The surface that the binder covered lay near the N-terminus of a leucine-rich repeat domain protein from Spirurina. It took in an opening loop, a short exposed strand, the loop beyond it and a small helix, with several leucines among polar and charged side chains.

The target had this sequence: MQHLTMLTELDLSYNAIENLDSWHTKLGNVKQLHLAGNKISSLNGLHKLYSLEFLDVRDNNVSSPEDIKSVGSLPCLDHLILRGNPIRHVIEYRTKVLEHFGERAVEVCLSSSMKDFCLN

The starting design was a 72-residue minibinder: LDLSLAISVSDDFKRAVLEMADGTELTMRRIAILNPDDPERRIYRYRAELPDGADFYVGLRLGPDAQELRAQ

Co-folded model of the target and the binder:
């Protein structure tokens, strides 16, 4: 058995995952992370995934822009999918999420469905 | 479901092991290889049955260097 230090894409969609707390120690080279259809409420476990470029958390339990704060510091993240999360009910949630990215906000596509807020 | 995401694969890529948050191991079997002839697009898909009977699926794309070393 070998540890996957060269893993670039990880798909854990539709698996009832709730907790991401230990993920930063193992996924340092991952560029694309698919977590659709889980039970995730906070993305704080992802704060050190410095290679991450694409994050799909559609159909989860993210309810507040503060739950996205940790991924706003990621230097390479340019695509974030939040469709089907309770956060869609927060007034101006897209602006509030993008504020966490600072100057990089112009580089980030914050997608909902293909027919929603960001169709890059 | 709590995972620590320590992921290991066998040398032939037919099995994968994920570490659960409590330190126990979830052994998975490969069920598909997507784009098998293209190392840049190749995805290995694995399945396990969880203790409660539910199916658990993982898709993995490895970097080209890891694929090249193991394909020989």
């Amino acid at each position: 058995m070998q540890h996957l230090t060269m893993l670039t894409e990880l798909d854990l969609s539709y698996n009832a995952i709730e907790n991401l707390d230990s993920w930063h120690t193992k996924l340092g080279n991952v560029k694309q992370l698919h977590l659709a259809g889980n039970k995730i409420s906070s993305l704080n476990g992802l704060h050190k995934l410095y290679s991450l470029e694409f994050l799909d958390v559609r159909d989860n339990n993210v309810s507040s822009p503060e739950d996205i704060k940790s991924v706003g510091s990621l230097p390479c993240l340019d695509h974030l999918i939040l469709r089907g999360n309770p956060i869609r009910h927060v007034i101006e949630y897209r602006t509030k999420v993008l504020e966490h990215f600072g100057e990089r906000a112009v580089e980030v596509c914050l997608s909902s469905s293909m027919k929603d807020f960001c169709l890059n | 479901l709590d995972l620590s995401l320590a992921i290991s694969v066998s040398d032939d890529f037919k099995r994968a092991v994920l570490e659960m948050a409590d330190g126990t191991e979830l052994t998975m079997r490969r069920i598909a290889i997507l784009n098998p002839d293209d190392p840049e697009r190749r995805i290995y898909r694995y399945r396990a049955e969880l203790p409660d009977g539910a199916d658990f699926y993982v898709g993995l794309r490895l970097g080209p260097d890891a694929q090249e070393l193991r394909a020989q």

Every structure and effect on binding here came from prediction, so each is a plausible estimate and none was measured.

Two binder strands made most of the contacts. The first paired with the backbone of target Gln2 and Leu4, while the fifth ran along target Thr8 to Asp11. Each candidate was built on the best design so far, the template, and compared with it. Edits always refer to binder positions.

The first candidate carried A6E, and computed binding held steady. Binder Ala6, in the first strand, had rested against target Lys26. Glutamate kept that contact and added a salt bridge, while binder Ser8 lost its hydrogen bond to target His3. Exposed charge pairs compete with water, which may explain why this one brought no net gain. The edit was not kept.

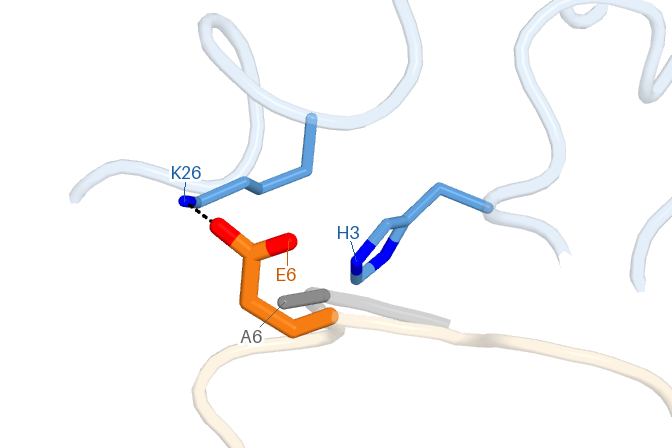
A6E is shown near target His3 and Lys26, with the old side chain gray, the new one orange and target residues blue. Each close-up shows one of several predicted models, with close polar atoms joined by dashes; only those that persist from model to model count as bonds in the text.

With R70L, computed binding was also about the same. Arg70, in the binder's helix, had only grazed target Gln2. Leucine packed against it, but the added contact did not change the template.

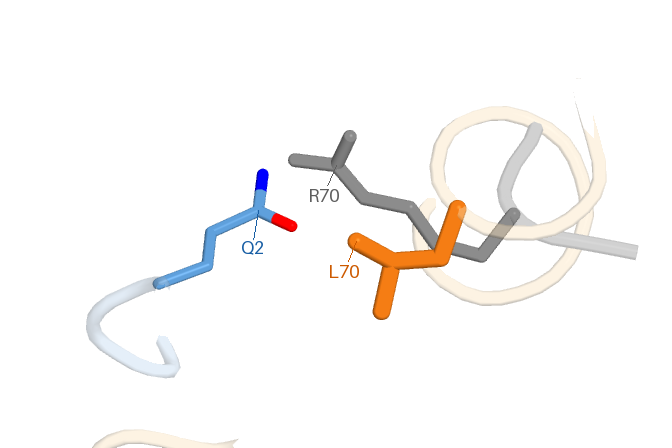
R70L is shown beside target Gln2.

V58Y sent computed binding sharply down. Val58, in the binder's fifth strand, had packed against target Leu12, and with tyrosine there was no reliable model of the complex. Since this edit came alone, the position mattered: a large ring with a hydroxyl probably could not fit where a compact hydrophobic side chain had sat.

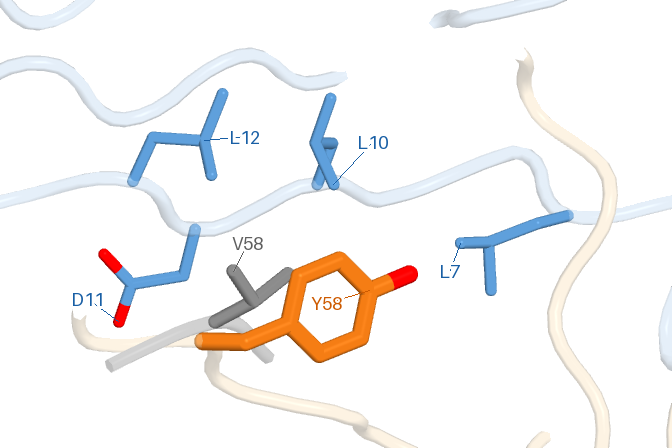
V58Y is shown with target Leu7, Leu10, Asp11 and Leu12.

The next candidate combined L3M, S8H, R61E and D65F, and computed binding went down. In the template, binder Leu3 had touched target Ile17, Ser8 had hydrogen-bonded to target His3, and Asp65 had lain against target Met6. Binder Arg61, in the fifth strand, had formed a salt bridge with target Glu9. Reversing that charge was a plausible cause, but the binder's placement was uncertain and the edits could not be separated.

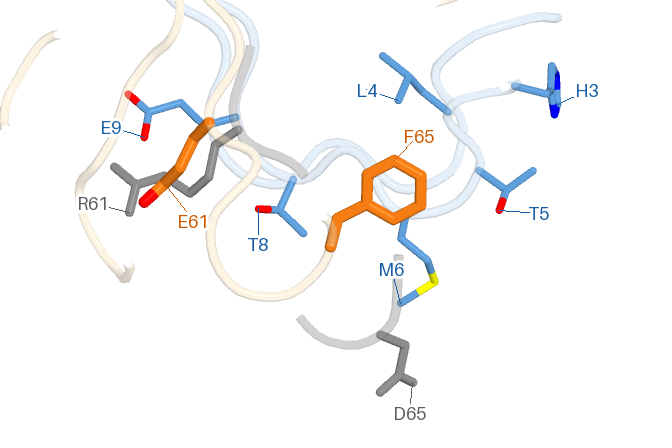
R61E and D65F are shown with target residues including Met6, Thr8 and Glu9.

F13H, F56N and R61I together brought a large drop in computed binding. Binder Phe13, in a loop, had hardly reached target Gln2, whereas Phe56, in the fifth strand, had covered target Leu12 and Asn15. Asparagine offered less hydrophobic surface, and isoleucine had no charge to pair with target Glu9. Either might have contributed, though no dependable complex emerged.

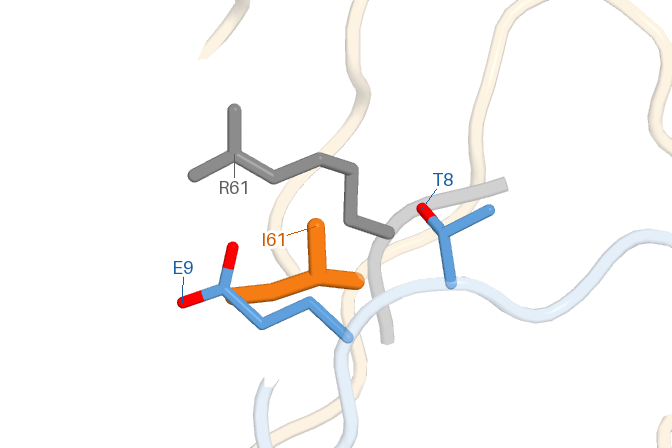
R61I is shown beside target Thr8 and Glu9.

For L5M, R61E and L62M, computed binding went down. Binder Met5, in the first strand, kept leucine's contacts with target Leu10, Leu12, Trp23 and Leu27. Binder Glu61 kept its backbone hydrogen bonds but put a negative charge next to target Glu9. In the following loop, Met62 only brushed target Leu4 and Leu7, where leucine had packed. Repulsion and looser packing were both likely costs.

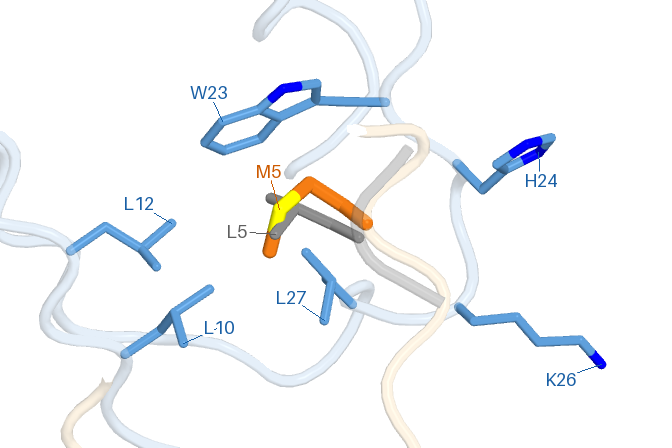
L5M is shown among target Leu10, Leu12, Trp23 and Leu27.

A candidate with L1T, I43T, L62K and D65V likewise saw computed binding go down. At the binder's N-terminus, threonine loosened the contact with target Ile17. Binder Thr43 lost a faint contact with target Glu9, and Val65 let go of target Met6. Binder Lys62 still reached target Leu4 but no longer Leu7, suggesting that a charged side chain suited this leucine patch poorly.

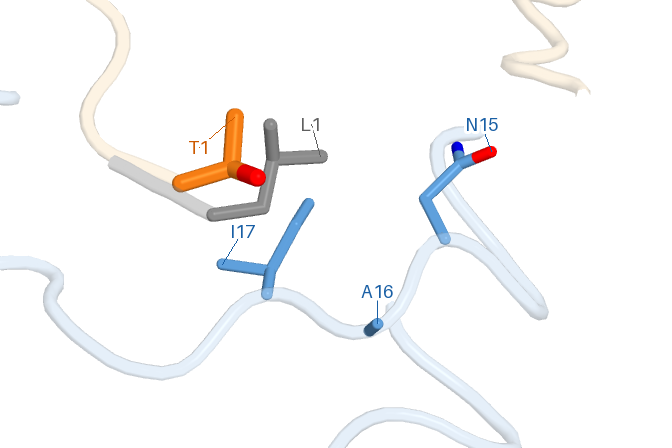
L1T is shown near target Asn15, Ala16 and Ile17.

L60M, R61A, L62S and A66V took computed binding down as well. Binder Met60, in the fifth strand, still packed on target Leu7. Ala61, however, lost the salt bridge to target Glu9 and the hydrogen bonds to Thr8, and Ser62 left the leucine patch. Binder Val66 and Gly63 both lost contact with target Met6. The shorter side chains may have let this end of the strand lift away.

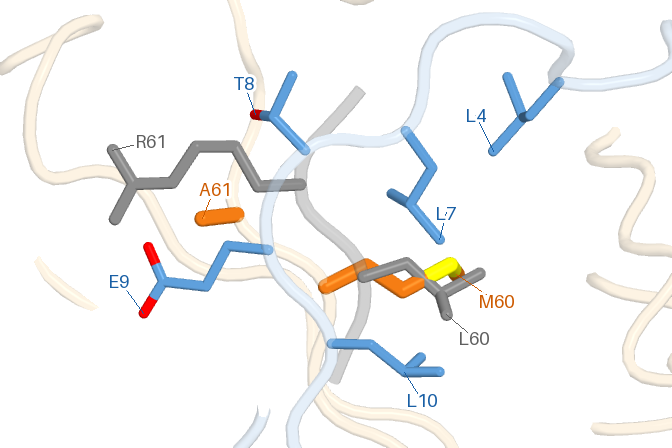
R61A and L60M are shown along target Leu4, Leu7, Thr8, Glu9 and Leu10.

F56M left computed binding essentially unchanged. Methionine stayed against target Asn15 but gave up the ring's contact with Leu12, and binder Ser8 lost its bond to target His3. The ring seemed dispensable, and the starting design remained the template.

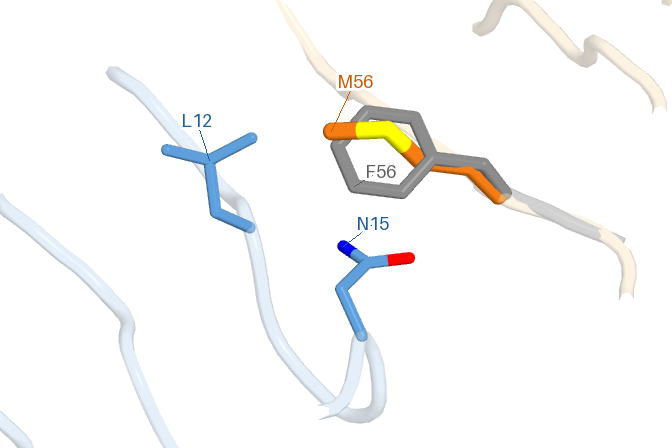
F56M is shown with target Leu12 and Asn15.

Computed binding went far down with L3V, L5V, I7N and A66V. Binder Leu5 had sat in the hydrophobic cluster around target Trp23, and Ile7 had packed on target Leu4 and Leu10. Shortening Leu3 and Leu5 and making position 7 polar probably weakened this packing, but the complex could not be modelled with confidence.

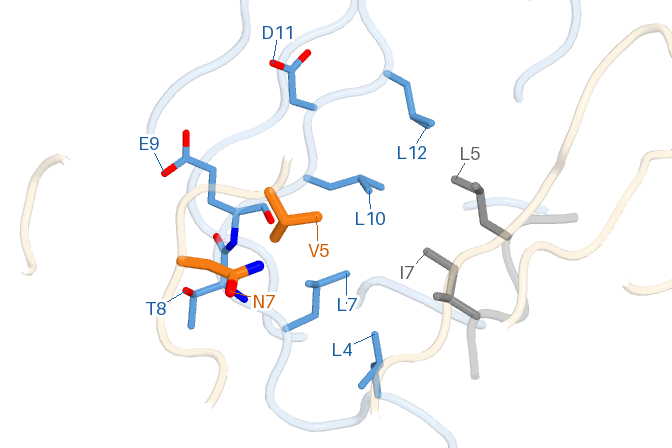
L5V and I7N, laid onto the template's pose, are shown with target residues including Leu4, Leu10 and Leu12.

G59H, L60M and G63V made little difference to computed binding. Binder His59 kept its backbone bond to target Asp11, and Met60 stayed on target Leu7. In the loop, binder Val63 kept its bond to target Met6 and added packing on Thr8. Elsewhere, binder Ile7 and Leu62 lost contacts with target Leu4, perhaps offsetting that addition. These edits were set aside.

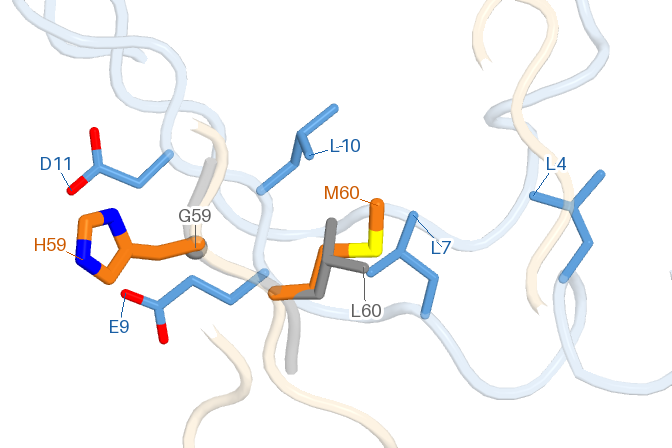
L60M and G59H are shown near target Leu7, Glu9, Leu10 and Asp11.

The combination of L5V, A6P and V9K drove computed binding steeply down. All lay in the binder's first strand, and the resulting pose was too uncertain to interpret. Proline could have distorted the strand, valine had less reach toward target Trp23, and lysine put a charge where binder Val9 had packed on target Leu4.

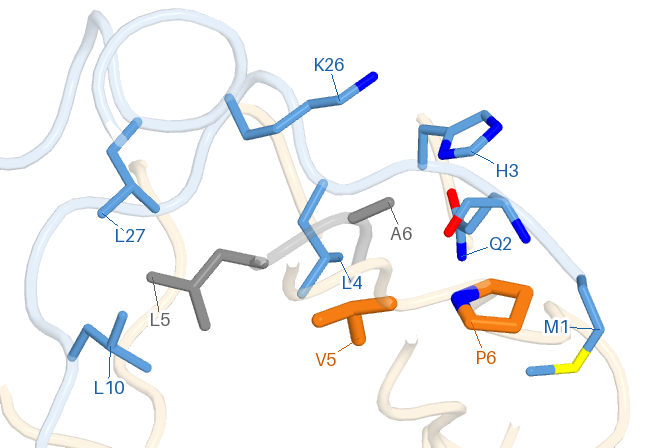
L5V and A6P, laid onto the template's pose, are shown with target residues including Leu10, Lys26 and Leu27.

With D2N, A6E and G63P, computed binding went up. Binder Asn2 touched target Asn19 more lightly than aspartate had. Glu6 formed its salt bridge to target Lys26 and also hydrogen-bonded to His3. Pro63 exchanged glycine's backbone bond to target Met6 for packing against it, and may have stiffened the loop. A6E alone had been neutral, so the gain apparently needed at least one of its companions. This candidate became the template.

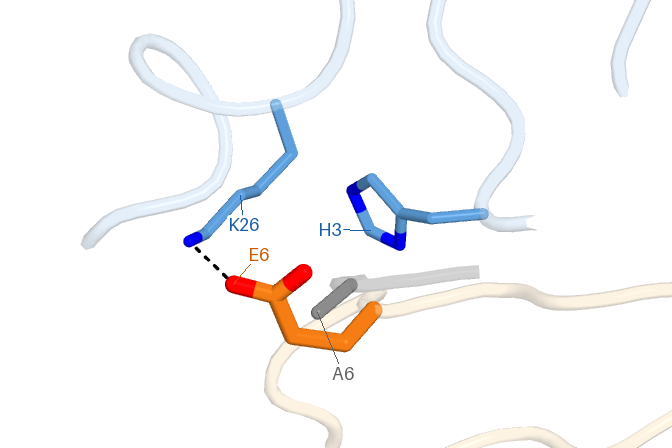
A6E is shown with target His3 and Lys26.

V17A, L18I, L60I and R70L came next, and computed binding went up. In the binder's second strand, Ala17 eased away from target Met1, and position 18 still made no lasting contact. Binder Ile60 kept the packing on target Leu7, while Leu70 packed on target Gln2 in place of a hydrogen bond that arginine made in this template. Binder Ser8 and Asp11 also gained contacts with that glutamine, although Glu6 left target His3. Closer contact around Gln2 may have helped, but no single edit could be credited. All four were carried forward.

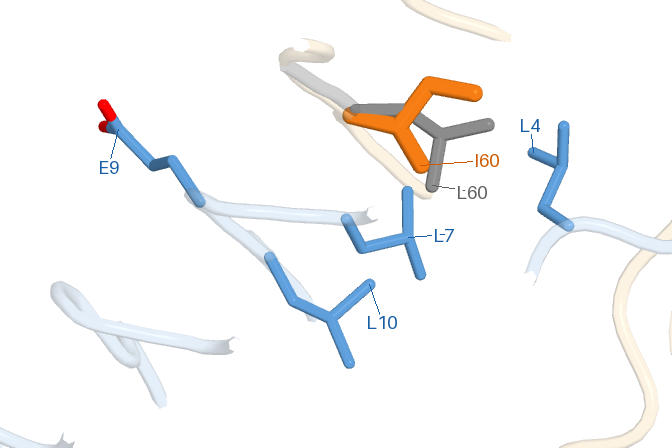
L60I is shown among target Leu4, Leu7, Glu9 and Leu10.

On this new template, F56M left computed binding level. As before, methionine held on to target Asn15 and lost Leu12, so phenylalanine stayed.

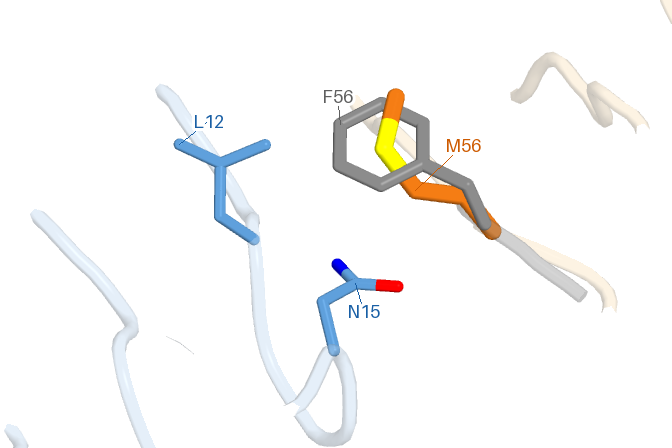
F56M is shown next to target Leu12 and Asn15.

The single edit L70I moved computed binding up. Isoleucine still packed on target Gln2, and a hydrogen bond involving the backbone now joined the two residues. Binder Leu3 also regained a contact with target Ile17 that it had lost when the previous template was adopted. Because leucine and isoleucine are the same size, the different branching presumably let the helix settle better. This became the template.

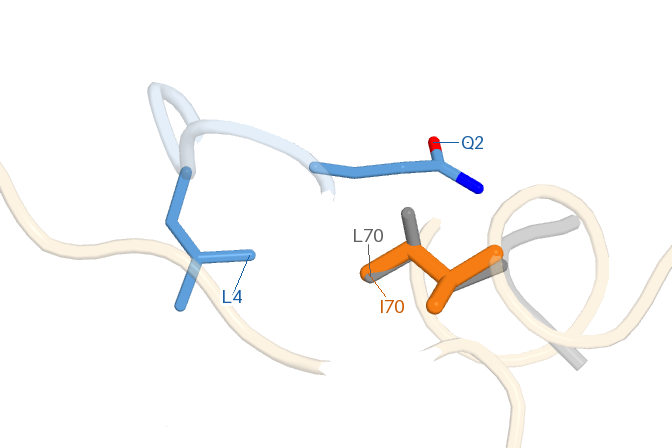
L70I is shown with target Gln2 and Leu4.

Under E6A, K14R and I70R, computed binding went down. Binder Ala6 lost the salt bridge and packing with target Lys26, and Arg70 had no stable contact with target Gln2. Position 14, in a binder loop, stayed clear of the target either way. The two lost contacts were the likeliest explanation, and the template was retained.

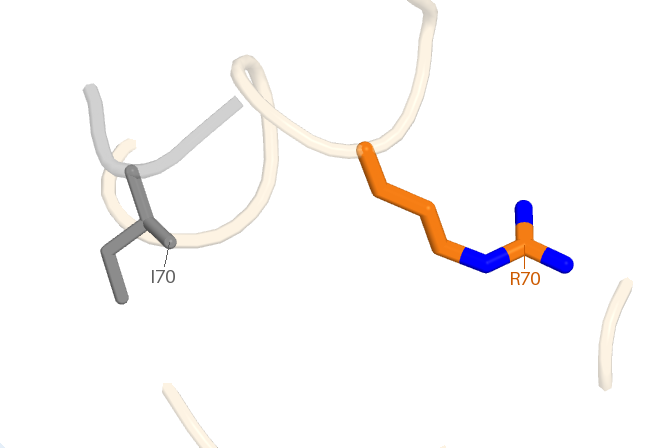
I70R is shown with the earlier binder laid onto the new pose, with no target residue close enough to draw.

The best design overall carried D2N, A6E, V17A, L18I, L60I, G63P and R70I. Its computed binding was far above that of the start, and its interface was predicted with confidence.

Its sequence was: LNLSLEISVSDDFKRAAIEMADGTELTMRRIAILNPDDPERRIYRYRAELPDGADFYVGIRLPPDAQELIAQ

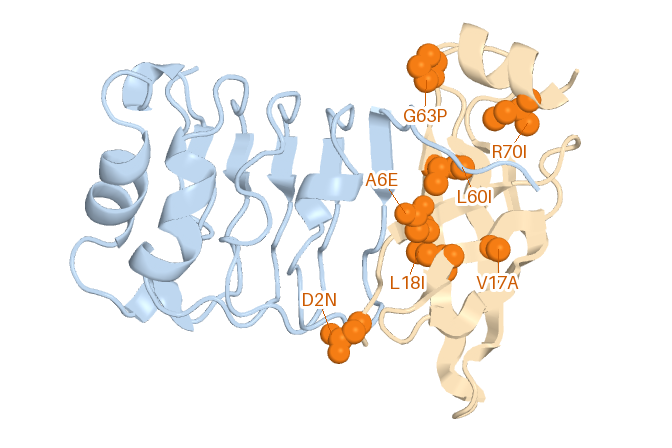
The final complex is shown with the target pale blue, the binder pale orange and the changed side chains as orange spheres.

Taken together, the predictions favored a binder that paired its backbone with both target Gln2 to Leu4 and target Thr8 to Asp11, with hydrophobic side chains alongside. In the binder, that meant Leu5 against target Trp23 and Leu27, nonpolar residues at 7 and 9, compact Val58 on target Leu12, and Ile60 and Leu62 on the patch formed by target Leu4 and Leu7. Around this core, they favored binder Arg61 opposite target Glu9, Ile70 against target Gln2 and, in combination, Glu6 by target Lys26 and Pro63 on target Met6. Binder position 56 accepted phenylalanine or methionine.

The clearest thing to avoid was a bulky tyrosine at binder position 58. The predictions also weighed against losing the positive charge at 61, putting polar residues at 62, and shortening Leu5 or placing proline beside it, although those edits were only ever tried alongside others.